# Fitting a nanobody to a YlxR domain-containing protein

A surface that mixes charged side chains with hydrophobic ones poses an awkward problem: a binder must displace water from the nonpolar parts without leaving buried polar groups unpartnered. The target here, a YlxR domain-containing protein from the Terrabacteria group, presents such a mixture across helices, strands and loops.

Target sequence: MARKKKIPVRTCLGCQEKQSKRELVRIVRTPESEIKLDPTGKANGRGTYVCPSEDCLEKALKKDKLKKALNTGVSEEEKEKIRTEWDQFQK

Starting nanobody: QLQLVESGGGLVQAGGSLRLSCTASGSTRLMGWFRQGPGKEREFVAYILIKTGMTYYADSVKGRFTISRDNAKNTLYLQMNSLKSEDTAVYYCAAIPAGSISNDLVWGKGTRVTVSS

Co-folded model of the target and the binder:
Amino acid sequence: MARKKKIPVRTCLGCQEKQSKRELVRIVRTPESEIKLDPTGKANGRGTYVCPSEDCLEKALKKDKLKKALNTGVSEEEKEKIRTEWDQFQK
Amino acid sequence: QLQLVESGGGLVQAGGSLRLSCTASGSTRLMGWFRQGPGKEREFVAYILIKTGMTYYADSVKGRFTISRDNAKNTLYLQMNSLKSEDTAVYYCAAIPAGSISNDLVWGKGTRVTVSS
């Protein structure tokens, strides 16, 4: 019988599917109110999770999804910064 | 498989400084440092996103430790200043390989830092 680690499950903000936290990429609002990509999940702050795909990122960036998930306004400039960080991290 | 080789650990007096190095055998998307003190679980120290240079620090080391890298040498550094006895630990280099689709970390063997009072 294989032993199972207690890895939390999170819902992808984009596609709404549940995945192990390790299979998702965190977007975080830091205590300094910066919105950043946090691949390790170790940054302080309120966060939400997205599958590591362009499709799920674009779904997560629609309308007020990030605003509601992070409890802060998210400008179009900040969304574009996230897209850039996402693209650069994937390379 | 990506390999990480740490160096620079040693014995240092409280208030002193030490610089750790970690050389990666291949390209990475993220590199960082974790540590495990006596009787403690491994804890996050700092990491850097390779392409953007964005850095993250644990609260316990902010202002005292600086993470940096030399991309030409594929080498990660941790400059540790104002060392305290609670910084005594085995320090592990960690990385996310380039081309990996998961965020699982690859680990080095660690380098020991002992801070004496």
């Amino acid at each position: 019988m294989a032993r199972k680690k207690k890895i939390p499950v999170r819902t992808c903000l984009g596609c709404q599917e549940k995945q192990s936290k390790r299979e998702l990429v965190r977007i975080v609002r830091t205590p300094e109110s910066e919105i950043k990509l946090d691949p390790t999940g170790k940054a302080n702050g309120r966060g939400t999770y997205v599958c590591p795909s362009e499709d799920c990122l674009e779904k997560a960036l629609k309308k007020d999804k990030l605003k509601k998930a992070l409890n802060t306004g998210v400008s179009e400039e900040e969304k574009e910064k996230i897209r850039t960080e996402w693209d650069q991290f994937q390379k | 498989q990506l390999q990480l080789v740490e160096s620079g650990g040693g014995l240092v007096q409280a208030g002193g400084s030490l610089r750790l190095s970690c050389t990666a055998s291949g390209s990475t998307r993220l590199m960082g440092w974790f540590r495990q003190g006596p009787g403690k679980e491994r804890e996050f120290v700092a990491y850097i996103l390779i392409k953007t240079g964005m850095t993250y620090y644990a609260d316990s080391v902010k202002g005292r430790f600086t993470i940096s890298r030399d991309n030409a040498k594929n080498t990660l550094y941790l400059q540790m200043n104002s060392l305290k006895s609670e910084d005594t630990a085995v320090y592990y280099c960690a990385a996310i390989p380039a081309g990996s689709i998961s965020n699982d970390l690859v680990w080095g063997k660690g380098t020991r830092v002992t801070v004496s009072s």

All structures and outcomes here are computed, reflecting a model's assessment of the interface rather than any measurement. Each mutant is compared with the template, meaning the best design so far. Numbering runs sequentially along each chain and follows no antibody convention.

## Tyrosine 56 to phenylalanine and asparagine 103 to glutamine

The first mutant removes a hydroxyl just past the binder's second recognition loop, CDR2, and lengthens an amide in the third, CDR3. The starting design has no reliable placement on the target, so neither old residue has assignable partners.

Together the swaps are predicted to be damaging. The mutant's placement is also uncertain, and the two effects cannot be separated.

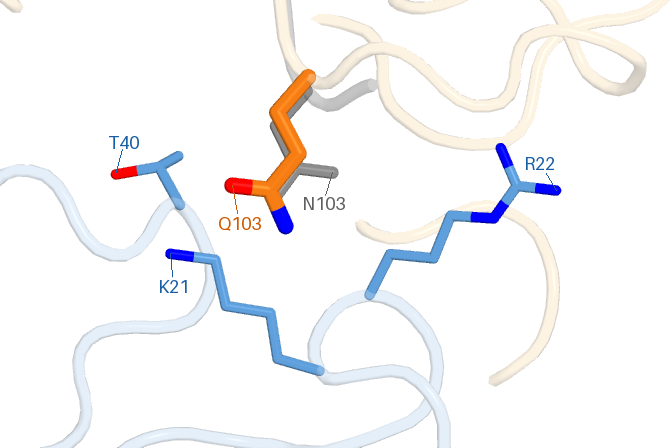
Asparagine 103 to glutamine near target Lys21, Arg22 and Thr40, with the old binder overlaid on the new pose, the old side chain gray, the new one orange and target residues blue. Here and below, any dashes link polar atoms that lie close in one sampled model; only those that persist from model to model count as bonds in the text.

## Serine 102 to proline

Binder Ser102, in CDR3, has no defined contacts, and proline would restrict its backbone. The swap is predicted to destabilize the complex. No dependable pose emerges to show why.

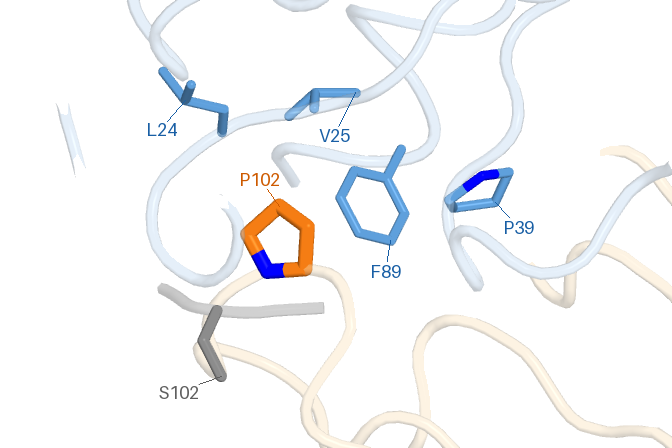
Overlay of serine 102 to proline, with target Leu24, Val25, Pro39 and Phe89.

## Tyrosine 56 to tryptophan

This swap enlarges the aromatic side chain of binder Tyr56, whose partners are unknown. Tryptophan is predicted to be damaging. Extra ring surface does not appear to be enough here, though the docking is too uncertain to say more.

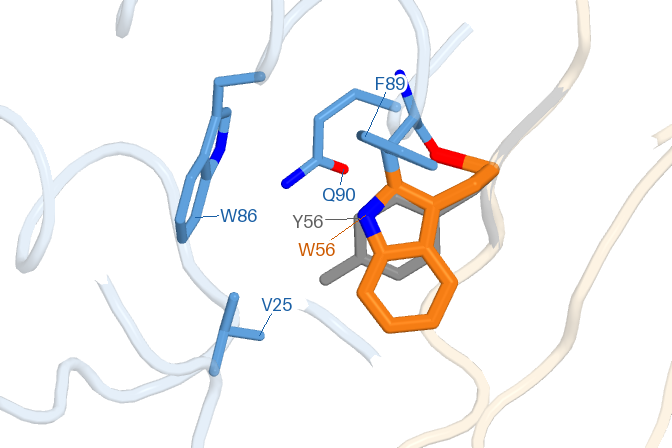
Overlay of tyrosine 56 to tryptophan, with target Val25, Trp86, Phe89 and Gln90.

## Leucine 30 to isoleucine

In CDR1, binder Leu30 has no established contacts, and isoleucine moves its branch point nearer the backbone. The change is predicted to destabilize the complex, and the interface remains unresolved.

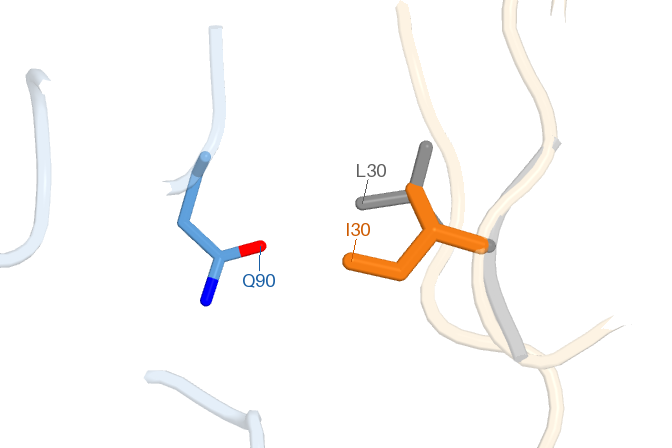
Overlay of leucine 30 to isoleucine, with target Gln90.

## Arginine 29 to threonine

Next door, binder Arg29, also without assigned partners, gives way to a short, neutral side chain. This mutant is predicted to be damaging. Lost charge or reach could matter, but no trustworthy contacts support either explanation.

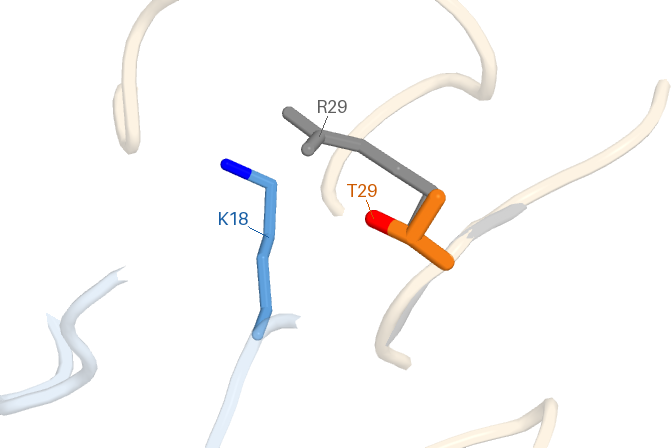
Overlay of arginine 29 to threonine, with target Lys18.

## Lysine 51 to glutamate

Glutamate reverses the charge of binder Lys51, a CDR2 residue whose position against the target is undetermined. The reversal is predicted to destabilize the complex. Without a settled pose, no particular repulsion can be blamed.

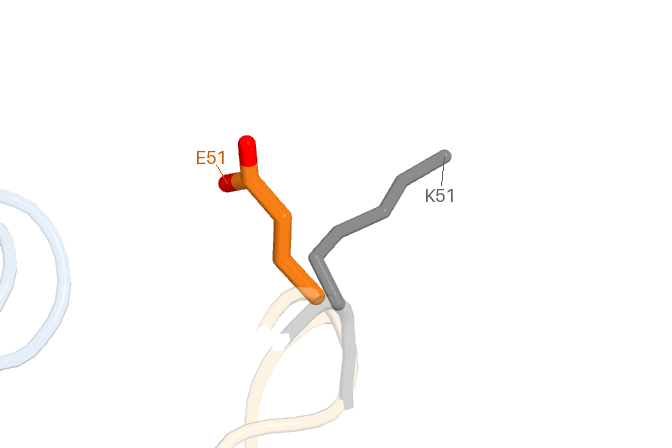
Overlay of lysine 51 to glutamate, with no target residue near enough to draw.

## Leucine 30 to glycine

Here binder Leu30, still without known partners, loses its side chain entirely. Like isoleucine, glycine is predicted to be damaging. Leucine's particular shape may suit this loop, although no contacts confirm that.

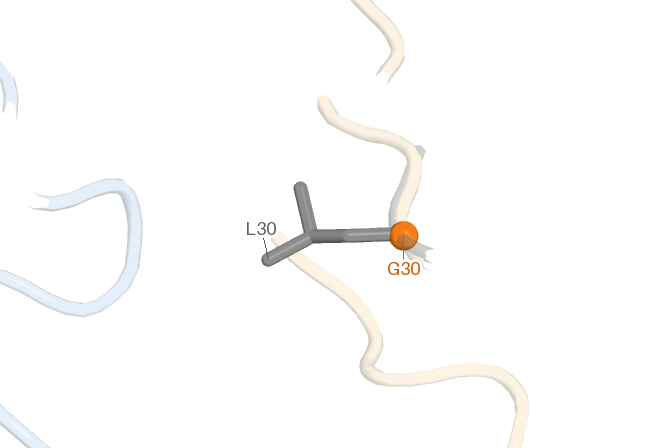
Overlay of leucine 30 to glycine, with no target residue within drawing range.

## Isoleucine 96 to tyrosine

Binder Ile96 lies at the base of CDR3, its target neighbors undefined. Putting a larger phenolic ring there is predicted to destabilize the complex, for reasons the ambiguous docking leaves open.

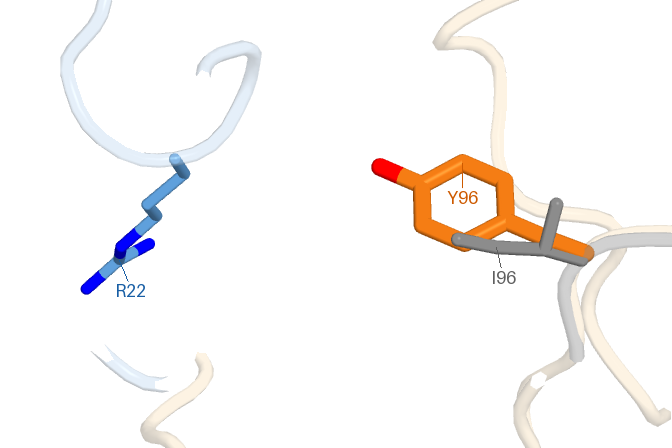
Overlay of isoleucine 96 to tyrosine, with target Arg22.

## Methionine 54 to tryptophan

In CDR2, a rigid indole replaces flexible binder Met54, which has no assignable contacts. The swap is predicted to be damaging. Bulk is a possible cause, but this mutant cannot be placed reliably either, and the starting design remains the template.

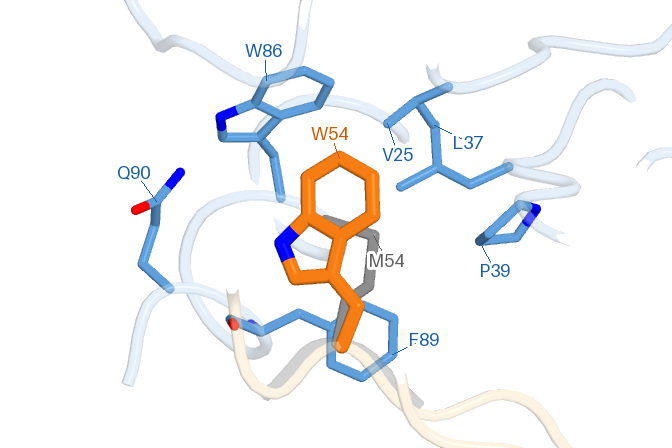
Overlay of methionine 54 to tryptophan, with target Val25, Leu37, Pro39, Trp86, Phe89 and Gln90.

## Tyrosine 56 to aspartate and aspartate 104 to asparagine

These swaps add a negative charge beside the binder's CDR2 and remove one from CDR3. Neither old residue has defined partners. The pair is predicted to be advantageous, and both enter the template.

The nanobody now has a credible pose. Its Asp56 lies against target Lys36 and forms a salt bridge with it, while its Asn104 rests on target Arg22 and makes a hydrogen bond. A carboxylate complements lysine's charge as tyrosine, phenylalanine and tryptophan cannot, which may explain the gain. This mutant alone, however, cannot assign the credit to either swap.

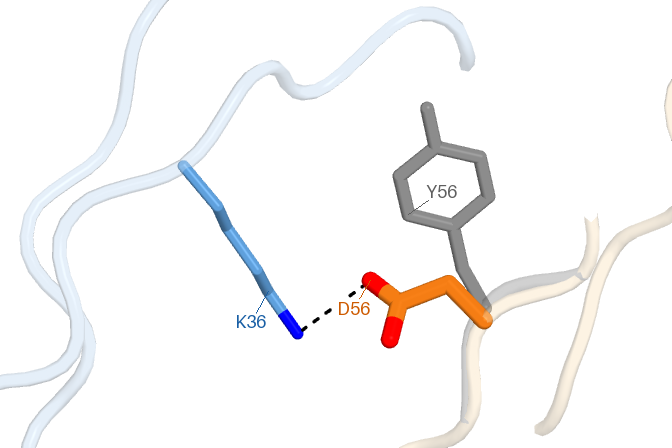
Overlay of tyrosine 56 to aspartate, with target Lys36.

## Serine 102 to proline, alongside Asp56 and Asn104

In the current template, binder Ser102 only grazes target Arg22. This time proline is predicted to stabilize the complex, and it is carried forward.

The ring nestles among target Glu23, Leu24, Val25, Pro52 and Phe89. Binder Ile101 and Asn103 move against target Arg22, and Asn103 shifts its hydrogen bond from the backbone of target Leu24 to that of Lys21. Packing is lost between binder Thr52 and target Lys91, and between binder Asn104 and target Arg22.

Proline probably fills a largely hydrophobic patch while stiffening CDR3. Since the same swap is unfavorable in the starting design, its benefit seems to depend on a binder already positioned to use it.

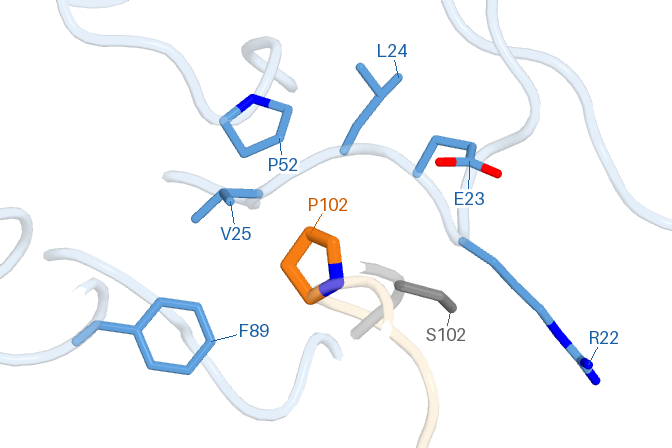
Overlay of serine 102 to proline, with target Arg22, Glu23, Leu24, Val25, Pro52 and Phe89.

## Threonine 52 to glycine

Binder Thr52, in CDR2, leans on Gln88 in the target's last helix. Removing its side chain is predicted to be advantageous, so Gly52 joins the template.

The glycine backbone hydrogen-bonds to target Gln88. Binder Arg29 now meets target Lys91, binder Leu30 meets target Phe89, and binder Tyr47 hydrogen-bonds to target Glu85. Meanwhile, binder Asp59 loses its packing against target Glu32, and binder Asn103 its bond to the target Lys21 backbone. Glycine's small size and backbone freedom plausibly let the loop sit more closely along the helix.

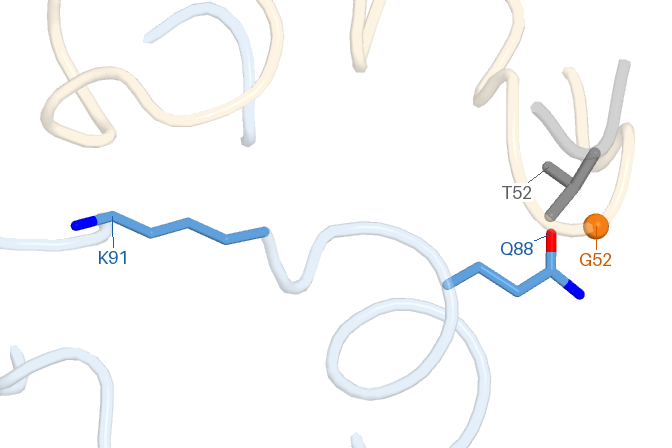
Threonine 52 to glycine, with target Gln88 and Lys91.

## Isoleucine 50 to valine

Binder Ile50 belongs to CDR2 but makes no persistent contact with the target. Shortening it is predicted to be tolerated, with essentially no change, and the template keeps isoleucine. Valine finds no lasting partner either, which probably explains the indifference.

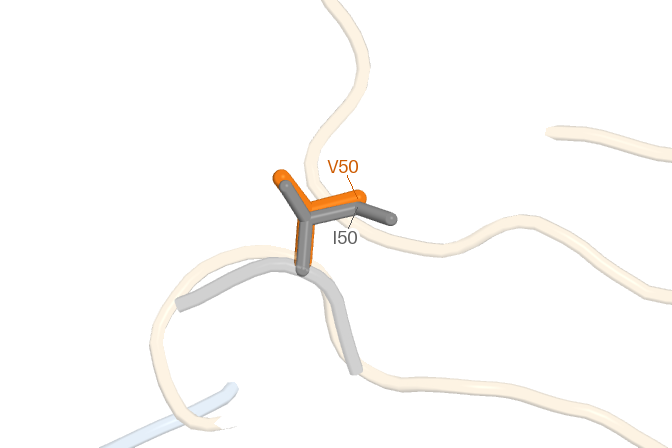
Isoleucine 50 to valine, with no target residue close enough to show.

## Leucine 49 to phenylalanine

Near the start of CDR2, binder Leu49 touches target Pro39, Glu85, Gln88 and Phe89. Phenylalanine is predicted to stabilize the complex, and this mutant becomes the template.

The ring keeps those neighbors and also reaches target Leu37, suggesting that it fills the space between strand and helix more completely. That apparently outweighs some costs. Binder Leu30 withdraws from target Thr40 and Phe89, binder Tyr47 also leaves Thr40, and binder Asp56 comes near the like charge of target Glu34.

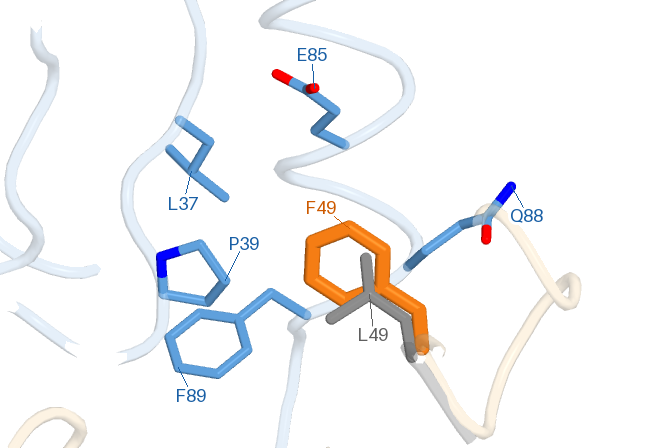
Leucine 49 to phenylalanine, with target Leu37, Pro39, Glu85, Gln88 and Phe89.

## Asparagine 104 to aspartate

Binder Asn104 now only brushes target Arg22, and this swap restores the starting residue. Aspartate is predicted to be tolerated, with no clear gain or loss, so Asn104 stays.

Binder Asp104 forms a salt bridge with target Arg22, and binder Leu105 gains contact with target Thr40. The bridge may merely repay the cost of taking water from its charges. Because position 104 accepts either residue, Asp56 looks the likelier source of the earlier double swap's benefit, although the template has changed since then.

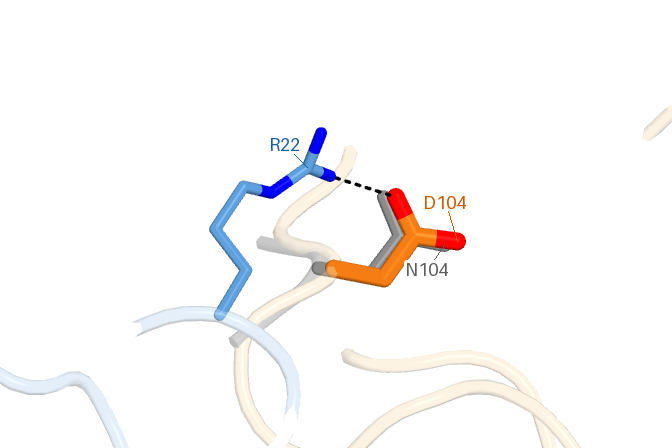
Asparagine 104 to aspartate, with target Arg22.

## Methionine 54 to tyrosine

Binder Met54 lies across target Glu85 and Gln88, and its backbone hydrogen-bonds to Gln88. Tyrosine is predicted to be severely damaging, and the template retains methionine.

The new residue makes only glancing contact with those partners, and the backbone bond disappears. Binder Arg29 and Lys51 also lose their hydrogen bonds to the backbones of target Phe89 and Asp87, respectively, and binder Phe49 slips off target Leu37. Binder Leu30 does regain target Thr40.

A flexible methionine can probably mold itself to the helix, where a rigid ring displaces the loop. That would also fit the earlier tryptophan result.

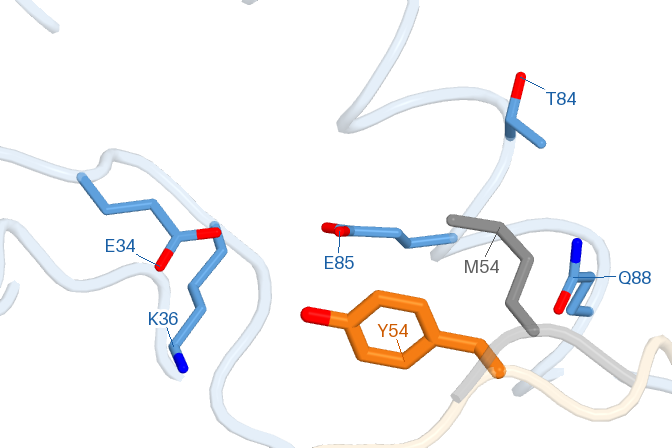
Methionine 54 to tyrosine, with target Glu34, Lys36, Thr84, Glu85 and Gln88.

## Isoleucine 50 to valine, alongside Phe49

With phenylalanine next door, binder Ile50 still lacks a consistent target partner. Valine is again predicted to be tolerated without real benefit, and it is not adopted. It stays clear of the interface, and a backbone hydrogen bond gained between binder Asn103 and target Arg22 makes no evident difference.

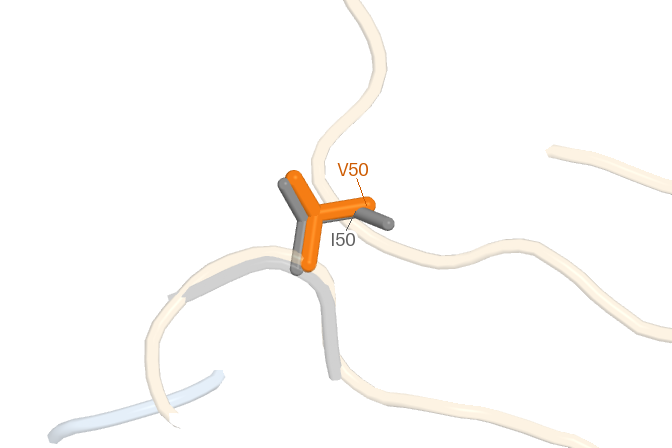
Isoleucine 50 to valine, with no target residue near enough to appear.

## What this target wants from a binder

The best design of the series combines leucine 49 to phenylalanine, threonine 52 to glycine, tyrosine 56 to aspartate, serine 102 to proline and aspartate 104 to asparagine. Together these swaps are predicted to stabilize the complex greatly relative to the start, and the interface is modelled with confidence.

Final nanobody: QLQLVESGGGLVQAGGSLRLSCTASGSTRLMGWFRQGPGKEREFVAYIFIKGGMTDYADSVKGRFTISRDNAKNTLYLQMNSLKSEDTAVYYCAAIPAGSIPNNLVWGKGTRVTVSS

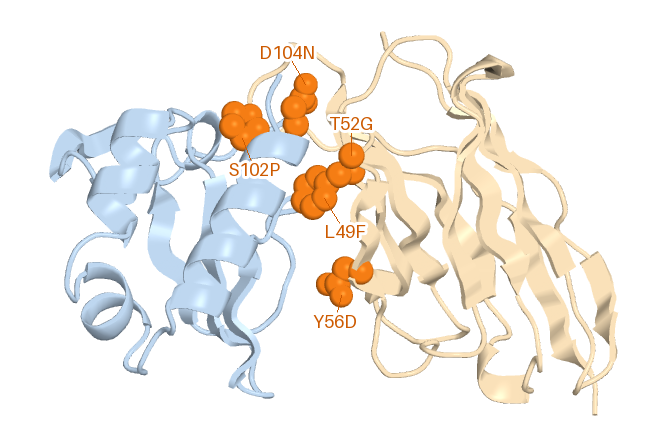
The whole final complex, with the target pale blue, the binder pale orange and side chains that differ from the start as orange spheres.

The predictions favor nonpolar rings at two binder positions that both touch target Phe89. Phe49 reaches toward target Leu37 and Pro39, while Pro102 occupies the patch around target Leu24, Val25 and Pro52. The proline helps only in the background carrying Asp56 and Asn104. Of those two, the acid facing target Lys36 seems the more important.

Along the target's last helix, the predictions favor a close-fitting CDR2, with glycine at binder position 52 and flexible methionine at 54 against target Gln88. Binder Arg29 and Lys51 hydrogen-bond to the target backbone near the helix end, so long, basic side chains look worth keeping there. Binder Leu30 and Ile96 add aliphatic packing against target Pro39 and Phe89, respectively, while binder Ile101 and Asn103 engage target Arg22.

Binder position 50 accepts isoleucine or valine, and 104 accepts asparagine or aspartate. The predictions argue most strongly against a bulky aromatic at 54. More tentatively, since those mutants lack reliable poses, they disfavor threonine at 29, isoleucine or glycine at 30, glutamate at 51, tryptophan at 56 and tyrosine at 96.